Student: The target is a DUF4355 domain-containing protein from Clostridiaceae: MELKKEQYTKQEVQEMLKGLNKQVADLTVNLTTATEKAKEIDTLKKDNLNNSIKVEMLKNGLDESLFDLVVSDDLEGSKTKITKLMDLQKKQKIDNSYKPNEHKNDDAYSVAEKNKDVEGMLKSKFSKLFQ

The starting binder is a nanobody: QVKLEESGGGLVQAGGSLRLSCAASGRTLSNYYVGWFRQTPGKERELVAAIMPRNGLTHYADSVKGRFTISRDNAKSTVYLQMNSLKPEDTAVYYCAAKLDSGPPPYWGPGTQVTVSS

Predicted structure:
């Protein structure tokens, strides 16, 4: 705010202060509104993420009860966990179709290493359920 | 209510095999998480193997991986534990348990004794 005169009446100063006080009040309301909108956006982002994870689970035929095993801070992290669960399910189906004297290749070792974290999550889920 | 009954236990020599059965009466186990537990005197009950409803994902304790296999036959309302390459350390009372994801506490069978001699 730039002063245009060297001297102002008391009434002129009071009007300038009233204008400034109104501007502060308006900015305070704008700040409150913006803060509330930011909270709503955070809630919507979380809901959108959770729904996107559930859609990815449904696309892969995973039961919704597995959601707590695949939740992550972003969709890509959750897709990685979903892929690990699908790889484990595929490995378990292959093992149930066992053929005597069949040799496994080096790819089976790589798959087993990638599934370590998911096996730990399954252990925790089963332990919780039966307590 | 679900009643569970284990069978197939007994005495077997080390290196031998047994198949345990967990049969449910009155209800199918198709929607249940089913687990096999074992307990020796003076120790806590240990999860040995478990199977999820519908998708059939399984979990095994490290001490039994590659030797034990859990399977489900929904038509017979029965869950099996195939135990191969048995060791004296596998000697215990084996219990089956069934649990829905939410709802009542687990249902437990009375247990069956497995004894593996040297």
């Amino acid at each position: 705010m730039e002063l245009k005169k060297e001297q102002y009446t008391k009434q002129e100063v009071q009007e300038m202060l009233k204008g400034l006080n109104k501007q502060v009040a308006d900015l305070t309301v704008n700040l409150t509104t913006a803060t509330e909108k930011a909270k709503e956006i955070d809630t919507l982002k979380k809901d959108n993420l959770n729904n996107s994870i559930k859609v990815e689970m449904l696309k892969n035929g995973l039961d919704e009860s597995l959601f707590d095993l695949v939740v992550s801070d972003d969709l890509e992290g959750s897709k990685t966990k979903i892929t690990k669960l699908m790889d484990l399910q595929k490995k378990q189906k292959i093992d149930n179709s066992y053929k005597p004297n069949e040799h496994k290749n080096d790819d089976a070792y790589s798959v087993a290493e990638k599934n370590k974290d998911v096996e730990g999550m399954l252990k925790s889920k089963f332990s919780k359920l039966f307590q | 209510q679900v009643k569970l009954e284990e069978s197939g236990g007994g005495l077997v020599q080390a290196g031998g095999s047994l198949r345990l059965s967990c049969a449910a009466s009155g209800r199918t186990l198709s929607n249940y998480y089913v687990g096999w537990f074992r307990q020796t005197p003076g120790k806590e009950r240990e999860l040995v193997a478990a199977i999820m409803p519908r998708n059939g994902l399984t979990h095994y304790a490290d001490s039994v991986k590659g030797r034990f296999t859990i399977s489900r036959d929904n038509a017979k309302s029965t869950v099996y534990l195939q135990m191969n390459s048995l060791k004296p350390e596998d000697t215990a009372v084996y219990y089956c348990a069934a649990k829905l994801d939410s709802g009542p506490p687990p249902y437990w069978g009375p247990g069956t004794q497995v004894t593996v001699s040297s």

How does it sit?

Tutor: Every structure and outcome here is a computed prediction, not a measurement. Numbering is sequential along each chain. The binder's Tyr33, Phe37, Ala50, Met52, His59 and CDR3 gather around a hydrophobic helical patch, the target's Phe126, Leu129 and Phe130. CDR2 also hydrogen-bonds to target Gln89 and Gln92. Binder Arg54, Lys65 and Asp101 form salt bridges with target Asp63, Glu119 and Lys125, respectively.

Student: What does Y33T+A97H do, in CDR1 and CDR3?

Tutor: The model finds it far less likely to bind and cannot place it reliably. Tyr33 covered the hydrophobic patch and Ala97 touched target Phe130. Lost coverage or crowding by histidine could be responsible.

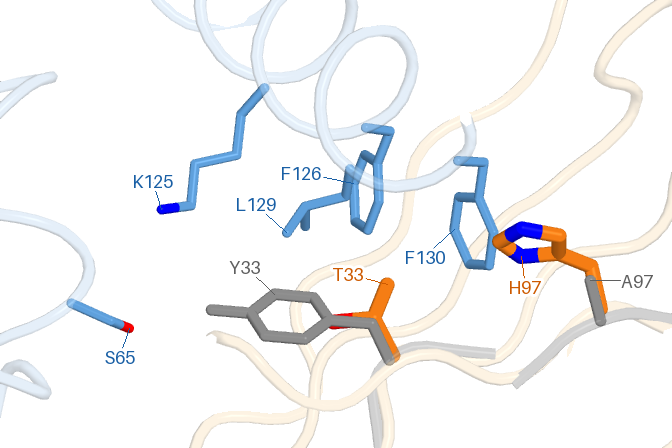
Y33T+A97H overlaid on the earlier pose near target Phe126 and Phe130, with old side chains gray, new ones orange and target residues blue. The close-ups each come from a single predicted structure, whose polar contacts are dashed; the discussion ignores those that don't recur across predictions.

Student: And I51Y, in CDR2?

Tutor: Binding is predicted to be less likely, with no dependable pose. Ile51 only grazed target Phe126, so the contacts explain little.

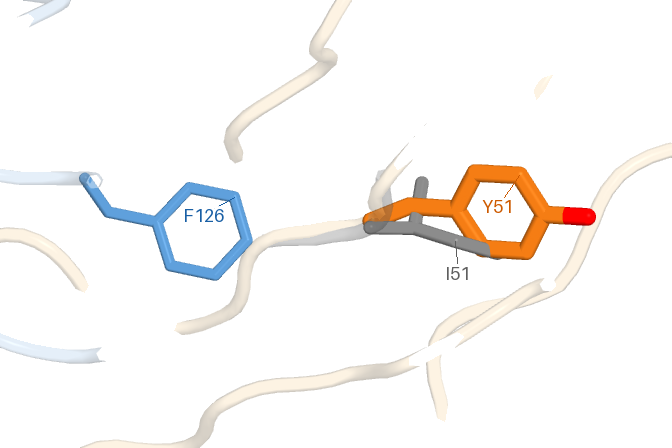
I51Y overlaid on the earlier pose beside target Phe126.

Student: What about I51P+D101Y?

Tutor: That variant is far less likely to bind, by the model, and its placement is uncertain. Tyrosine cannot keep Asp101's salt bridge to target Lys125, and proline may distort CDR2, but their effects can't be separated.

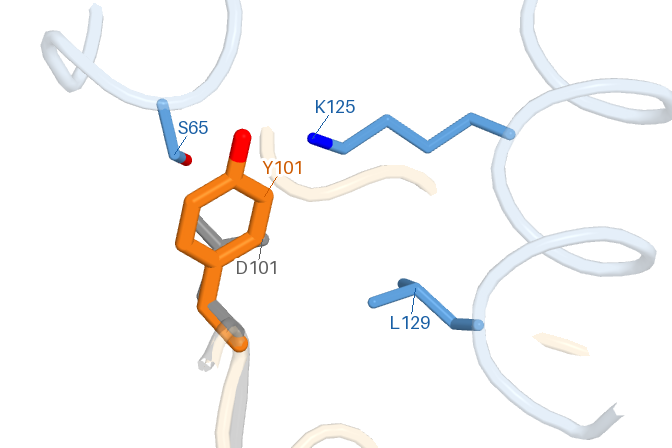
D101Y overlaid on the earlier pose near target Ser65, Lys125 and Leu129.

Student: Y33I+N55R?

Tutor: Predicted binding becomes much less likely, without a settled pose. Isoleucine lacks the hydroxyl that Tyr33 offered target Ser65, while arginine puts a long, charged side chain where Asn55's backbone bonded to target Gln89. Either might matter.

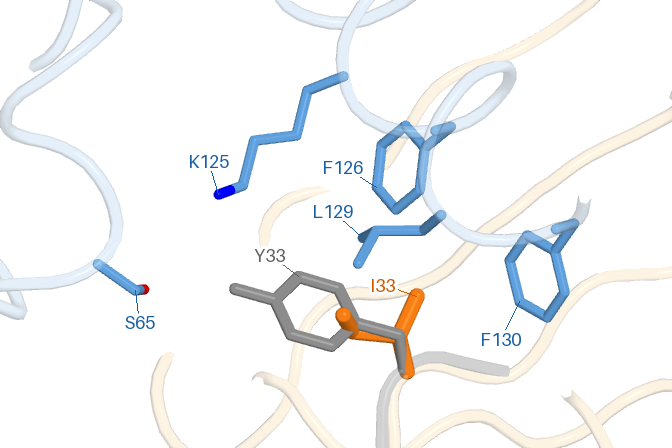
Y33I overlaid on the earlier pose near target Ser65, Phe126 and Phe130.

Student: How does N55Y+T58H fare, in CDR2?

Tutor: It is more likely to bind, by the model, and replaces the start as the best design so far. Tyr55 keeps the backbone bond to target Gln89, lies against target Leu62 and Leu66, and hydrogen-bonds to target Asp63. His58 retains threonine's bonds to target Gln92 and adds packing there. Together these gains seem to outweigh losing binder Tyr33's hydrogen bond and binder Lys65's salt bridge.

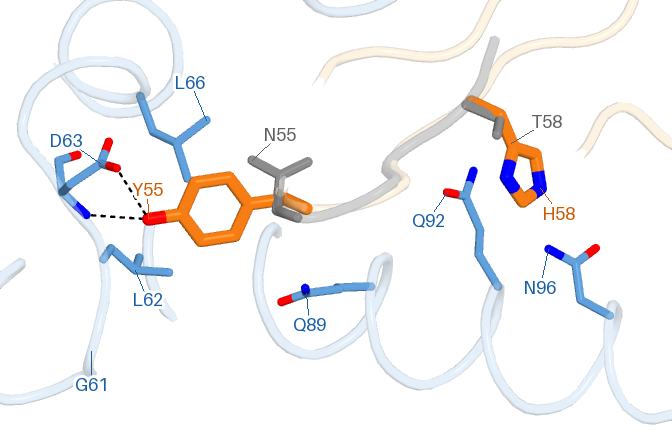
N55Y+T58H with target Leu62, Asp63, Gln89 and Gln92.

Student: What happens with H58M on that design?

Tutor: The model rates it less likely to bind. Methionine keeps the packing and backbone bond with target Gln92 but loses the side-chain hydrogen bond, suggesting that this glutamine prefers a polar partner. Binder Tyr55 also loses some contact.

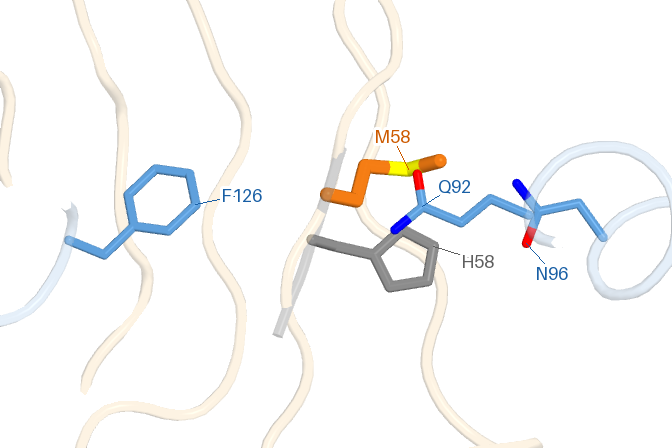
H58M with target Gln92, Asn96 and Phe126.

Student: And Y33A?

Tutor: Binding becomes more likely in the model, so this mutation is carried forward. The ring lay against target Lys125, Phe126 and Leu129, whereas alanine just brushes the patch. CDR2 trades some Tyr55 contacts for others, with Pro53 reaching target Asp63 and Leu57 reaching target Leu66. Removing bulk may let the binder resettle. Threonine and isoleucine also shrank this position, but they are branched and came with other mutations.

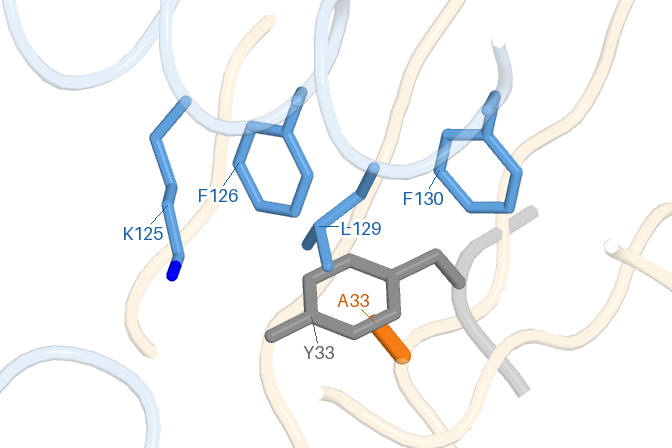
Y33A with target Lys125, Phe126, Leu129 and Phe130.

Student: What of A50P+L57T, both in CDR2?

Tutor: It is predicted to be far less likely to bind, and no clear pose emerges. Ala50 touched target Phe126, and Leu57 nestled among target Leu66, Leu88 and Leu122. Proline may strain the backbone, and small, polar threonine seems poorly suited to those leucines.

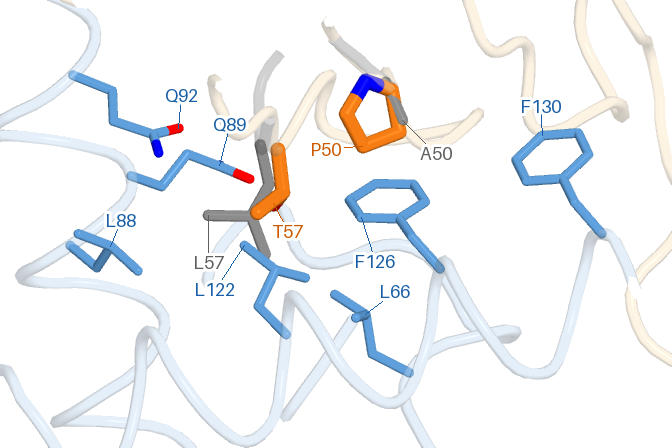
A50P+L57T overlaid on the earlier pose near target Leu88, Leu122 and Phe126.

Student: G35D+L57I?

Tutor: Much less likely to bind, according to the model, which finds no convincing placement. Gly35, in CDR1, skimmed target Phe130, so aspartate could bury a charge beside that ring. Isoleucine branches earlier than leucine and might fit the target's leucines differently.

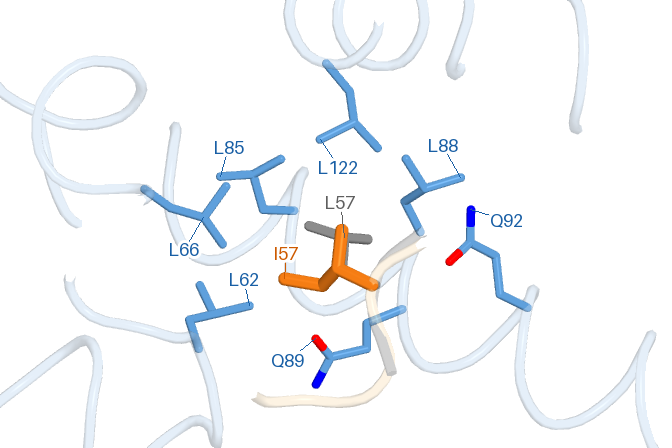
L57I overlaid on the earlier pose near target Leu66, Leu88 and Leu122.

Student: And A50I+L57T?

Tutor: The model makes binding far less likely and moves the binder elsewhere. Ile50 now meets target Thr32 and Thr33, and Thr57 hydrogen-bonds to target Glu40. These positions have left the target's Phe126 and leucines, suggesting that the pair fits the original site poorly.

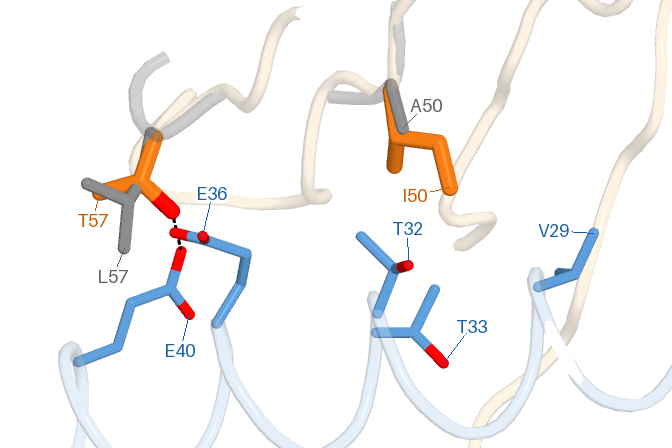
A50I+L57T near target Thr32, Thr33 and Glu40, with the old binder overlaid on the new pose.

Student: What does Y55S do?

Tutor: It leaves the design far less likely to bind, by the model, with no trustworthy pose. Tyr55 rested on the target loop of Gly61, Leu62 and Asp63. In this background, serine apparently cannot make up for the missing ring.

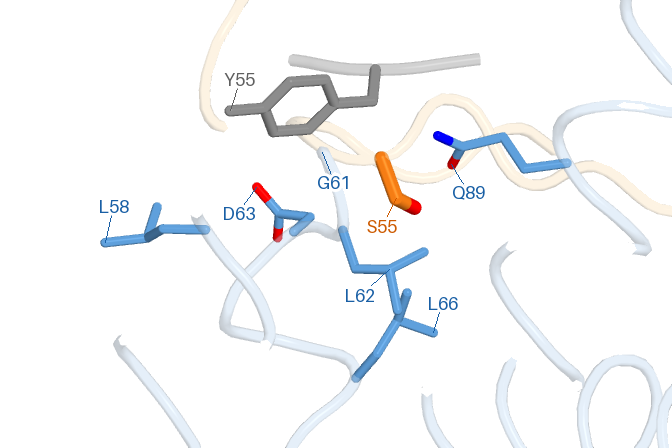
Y55S overlaid on the earlier pose near target Gly61, Leu62 and Asp63.

Student: And Y55S+D101P?

Tutor: This pair is predicted to be more likely to bind and becomes the best design so far. Ser55 touches target Leu62, hydrogen-bonds to target Asp63, and uses its backbone to bond with that aspartate and target Gln89. Binder Arg54 exchanges its salt bridge for a bond to target Leu58's backbone. In CDR3, Pro101 still touches target Ser65 but gives up the bridge to target Lys125.

Since Y55S alone fares badly, D101P makes the difference alongside serine. Perhaps a stiffer CDR3 helps CDR2 settle, though the contacts don't show how.

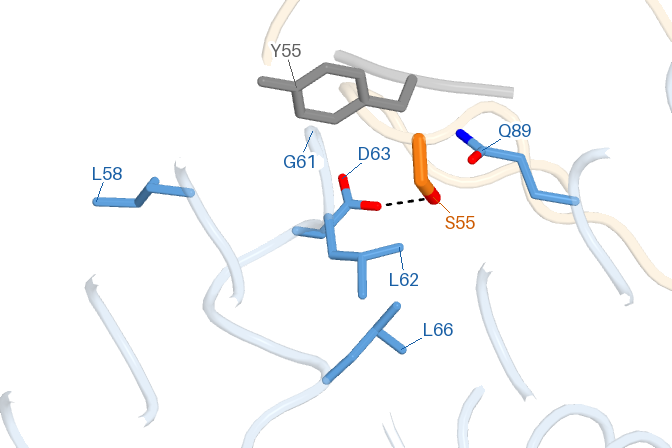
Y55S with target Leu58, Leu62, Asp63 and Gln89.

Student: How about G35K+L57M?

Tutor: By the model, binding is much less likely and the pose unresolved. Lysine adds bulk and charge near target Phe130, where glycine had no side chain. Flexible methionine may also fill Leu57's place against target Leu88 and Leu122 less well.

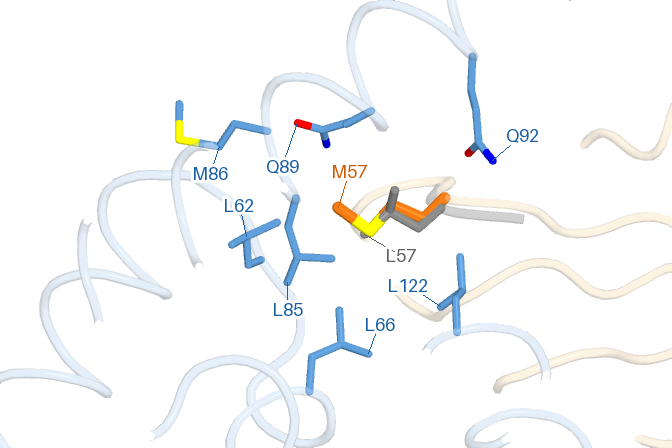
L57M overlaid on the earlier pose near target Leu66, Leu85 and Leu122.

Student: L57I+H58T?

Tutor: It comes out far less likely to bind in the model. Ile57 leaves target Leu88 for target Leu62, Leu66 and Leu85. Thr58 bonds to target Gln89 and Gln92 but lacks histidine's packing. Binder Arg54 loses its bond to target Leu58, and binder Asp62 approaches the like-charged target Glu119. Those costs may outweigh the new contacts.

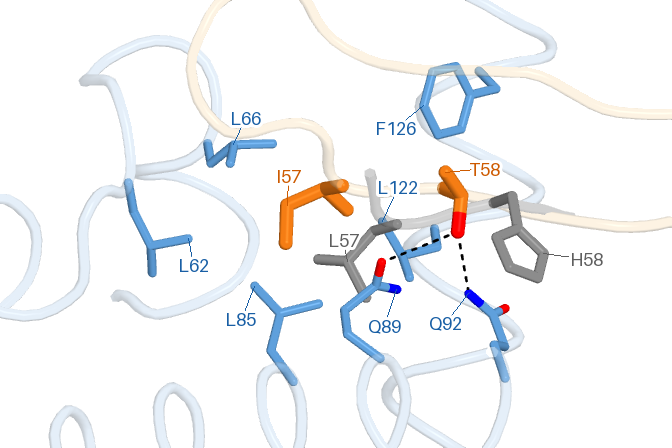
L57I+H58T with target Leu66, Leu85, Gln89 and Gln92.

Student: And S55A?

Tutor: The model judges it far less likely to bind. Alanine loses serine's hydrogen bonds and scarcely reaches the target loop, while binder Arg54 returns to its salt bridge. The hydroxyl's bond to target Asp63 probably holds this arrangement of CDR2 together.

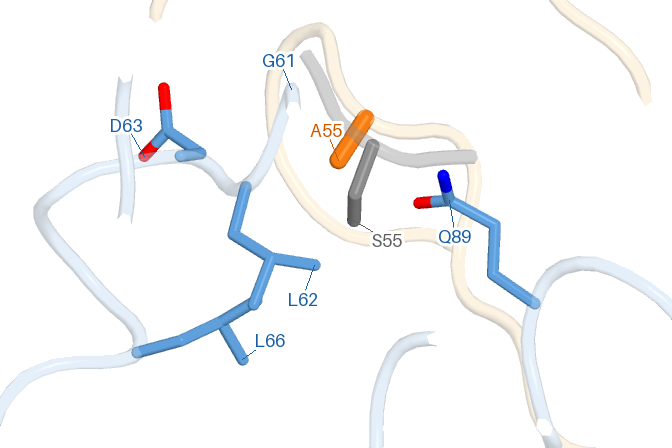
S55A with target Gly61, Leu62, Asp63 and Gln89.

Student: Which design is best overall?

Tutor: The one carrying Y33A+N55S+T58H+D101P relative to the start: QVKLEESGGGLVQAGGSLRLSCAASGRTLSNYAVGWFRQTPGKERELVAAIMPRSGLHHYADSVKGRFTISRDNAKSTVYLQMNSLKPEDTAVYYCAAKLPSGPPPYWGPGTQVTVSS

By the model, it is far more likely to bind than the starting design, and its interface is confidently predicted.

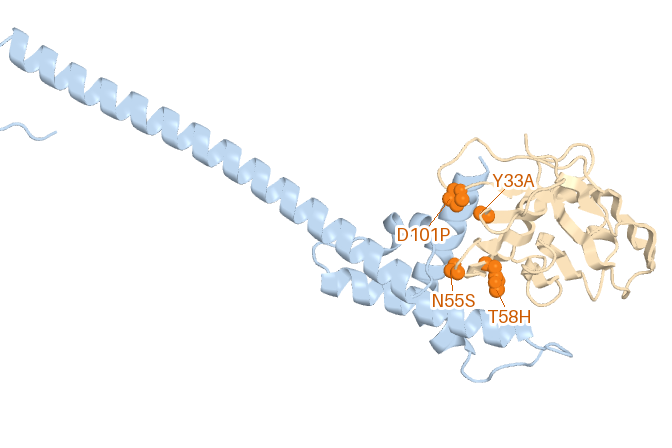
The final complex, with the target pale blue, the binder pale orange and the side chains of Y33A+N55S+T58H+D101P as orange spheres.

Student: So what does this target want from a binder?

Tutor: The predictions favor covering target Phe126, Leu129 and Phe130 with binder Phe37, Ala50, Met52, His59, Ala97, Lys99 and Pro106, with a small alanine at position 33. In CDR2, they favor hydrophobic Leu57 against target Leu88 and Leu122, His58 both packing and hydrogen-bonding at target Gln92, and Ser55's hydroxyl at target Asp63, provided Pro101 accompanies it.

They disfavor tyrosine at binder position 51, alanine at 55 and methionine at 58. Charge at 35, larger residues at 50 or 97, and replacements for Leu57 also look risky, though that evidence comes only from paired mutations.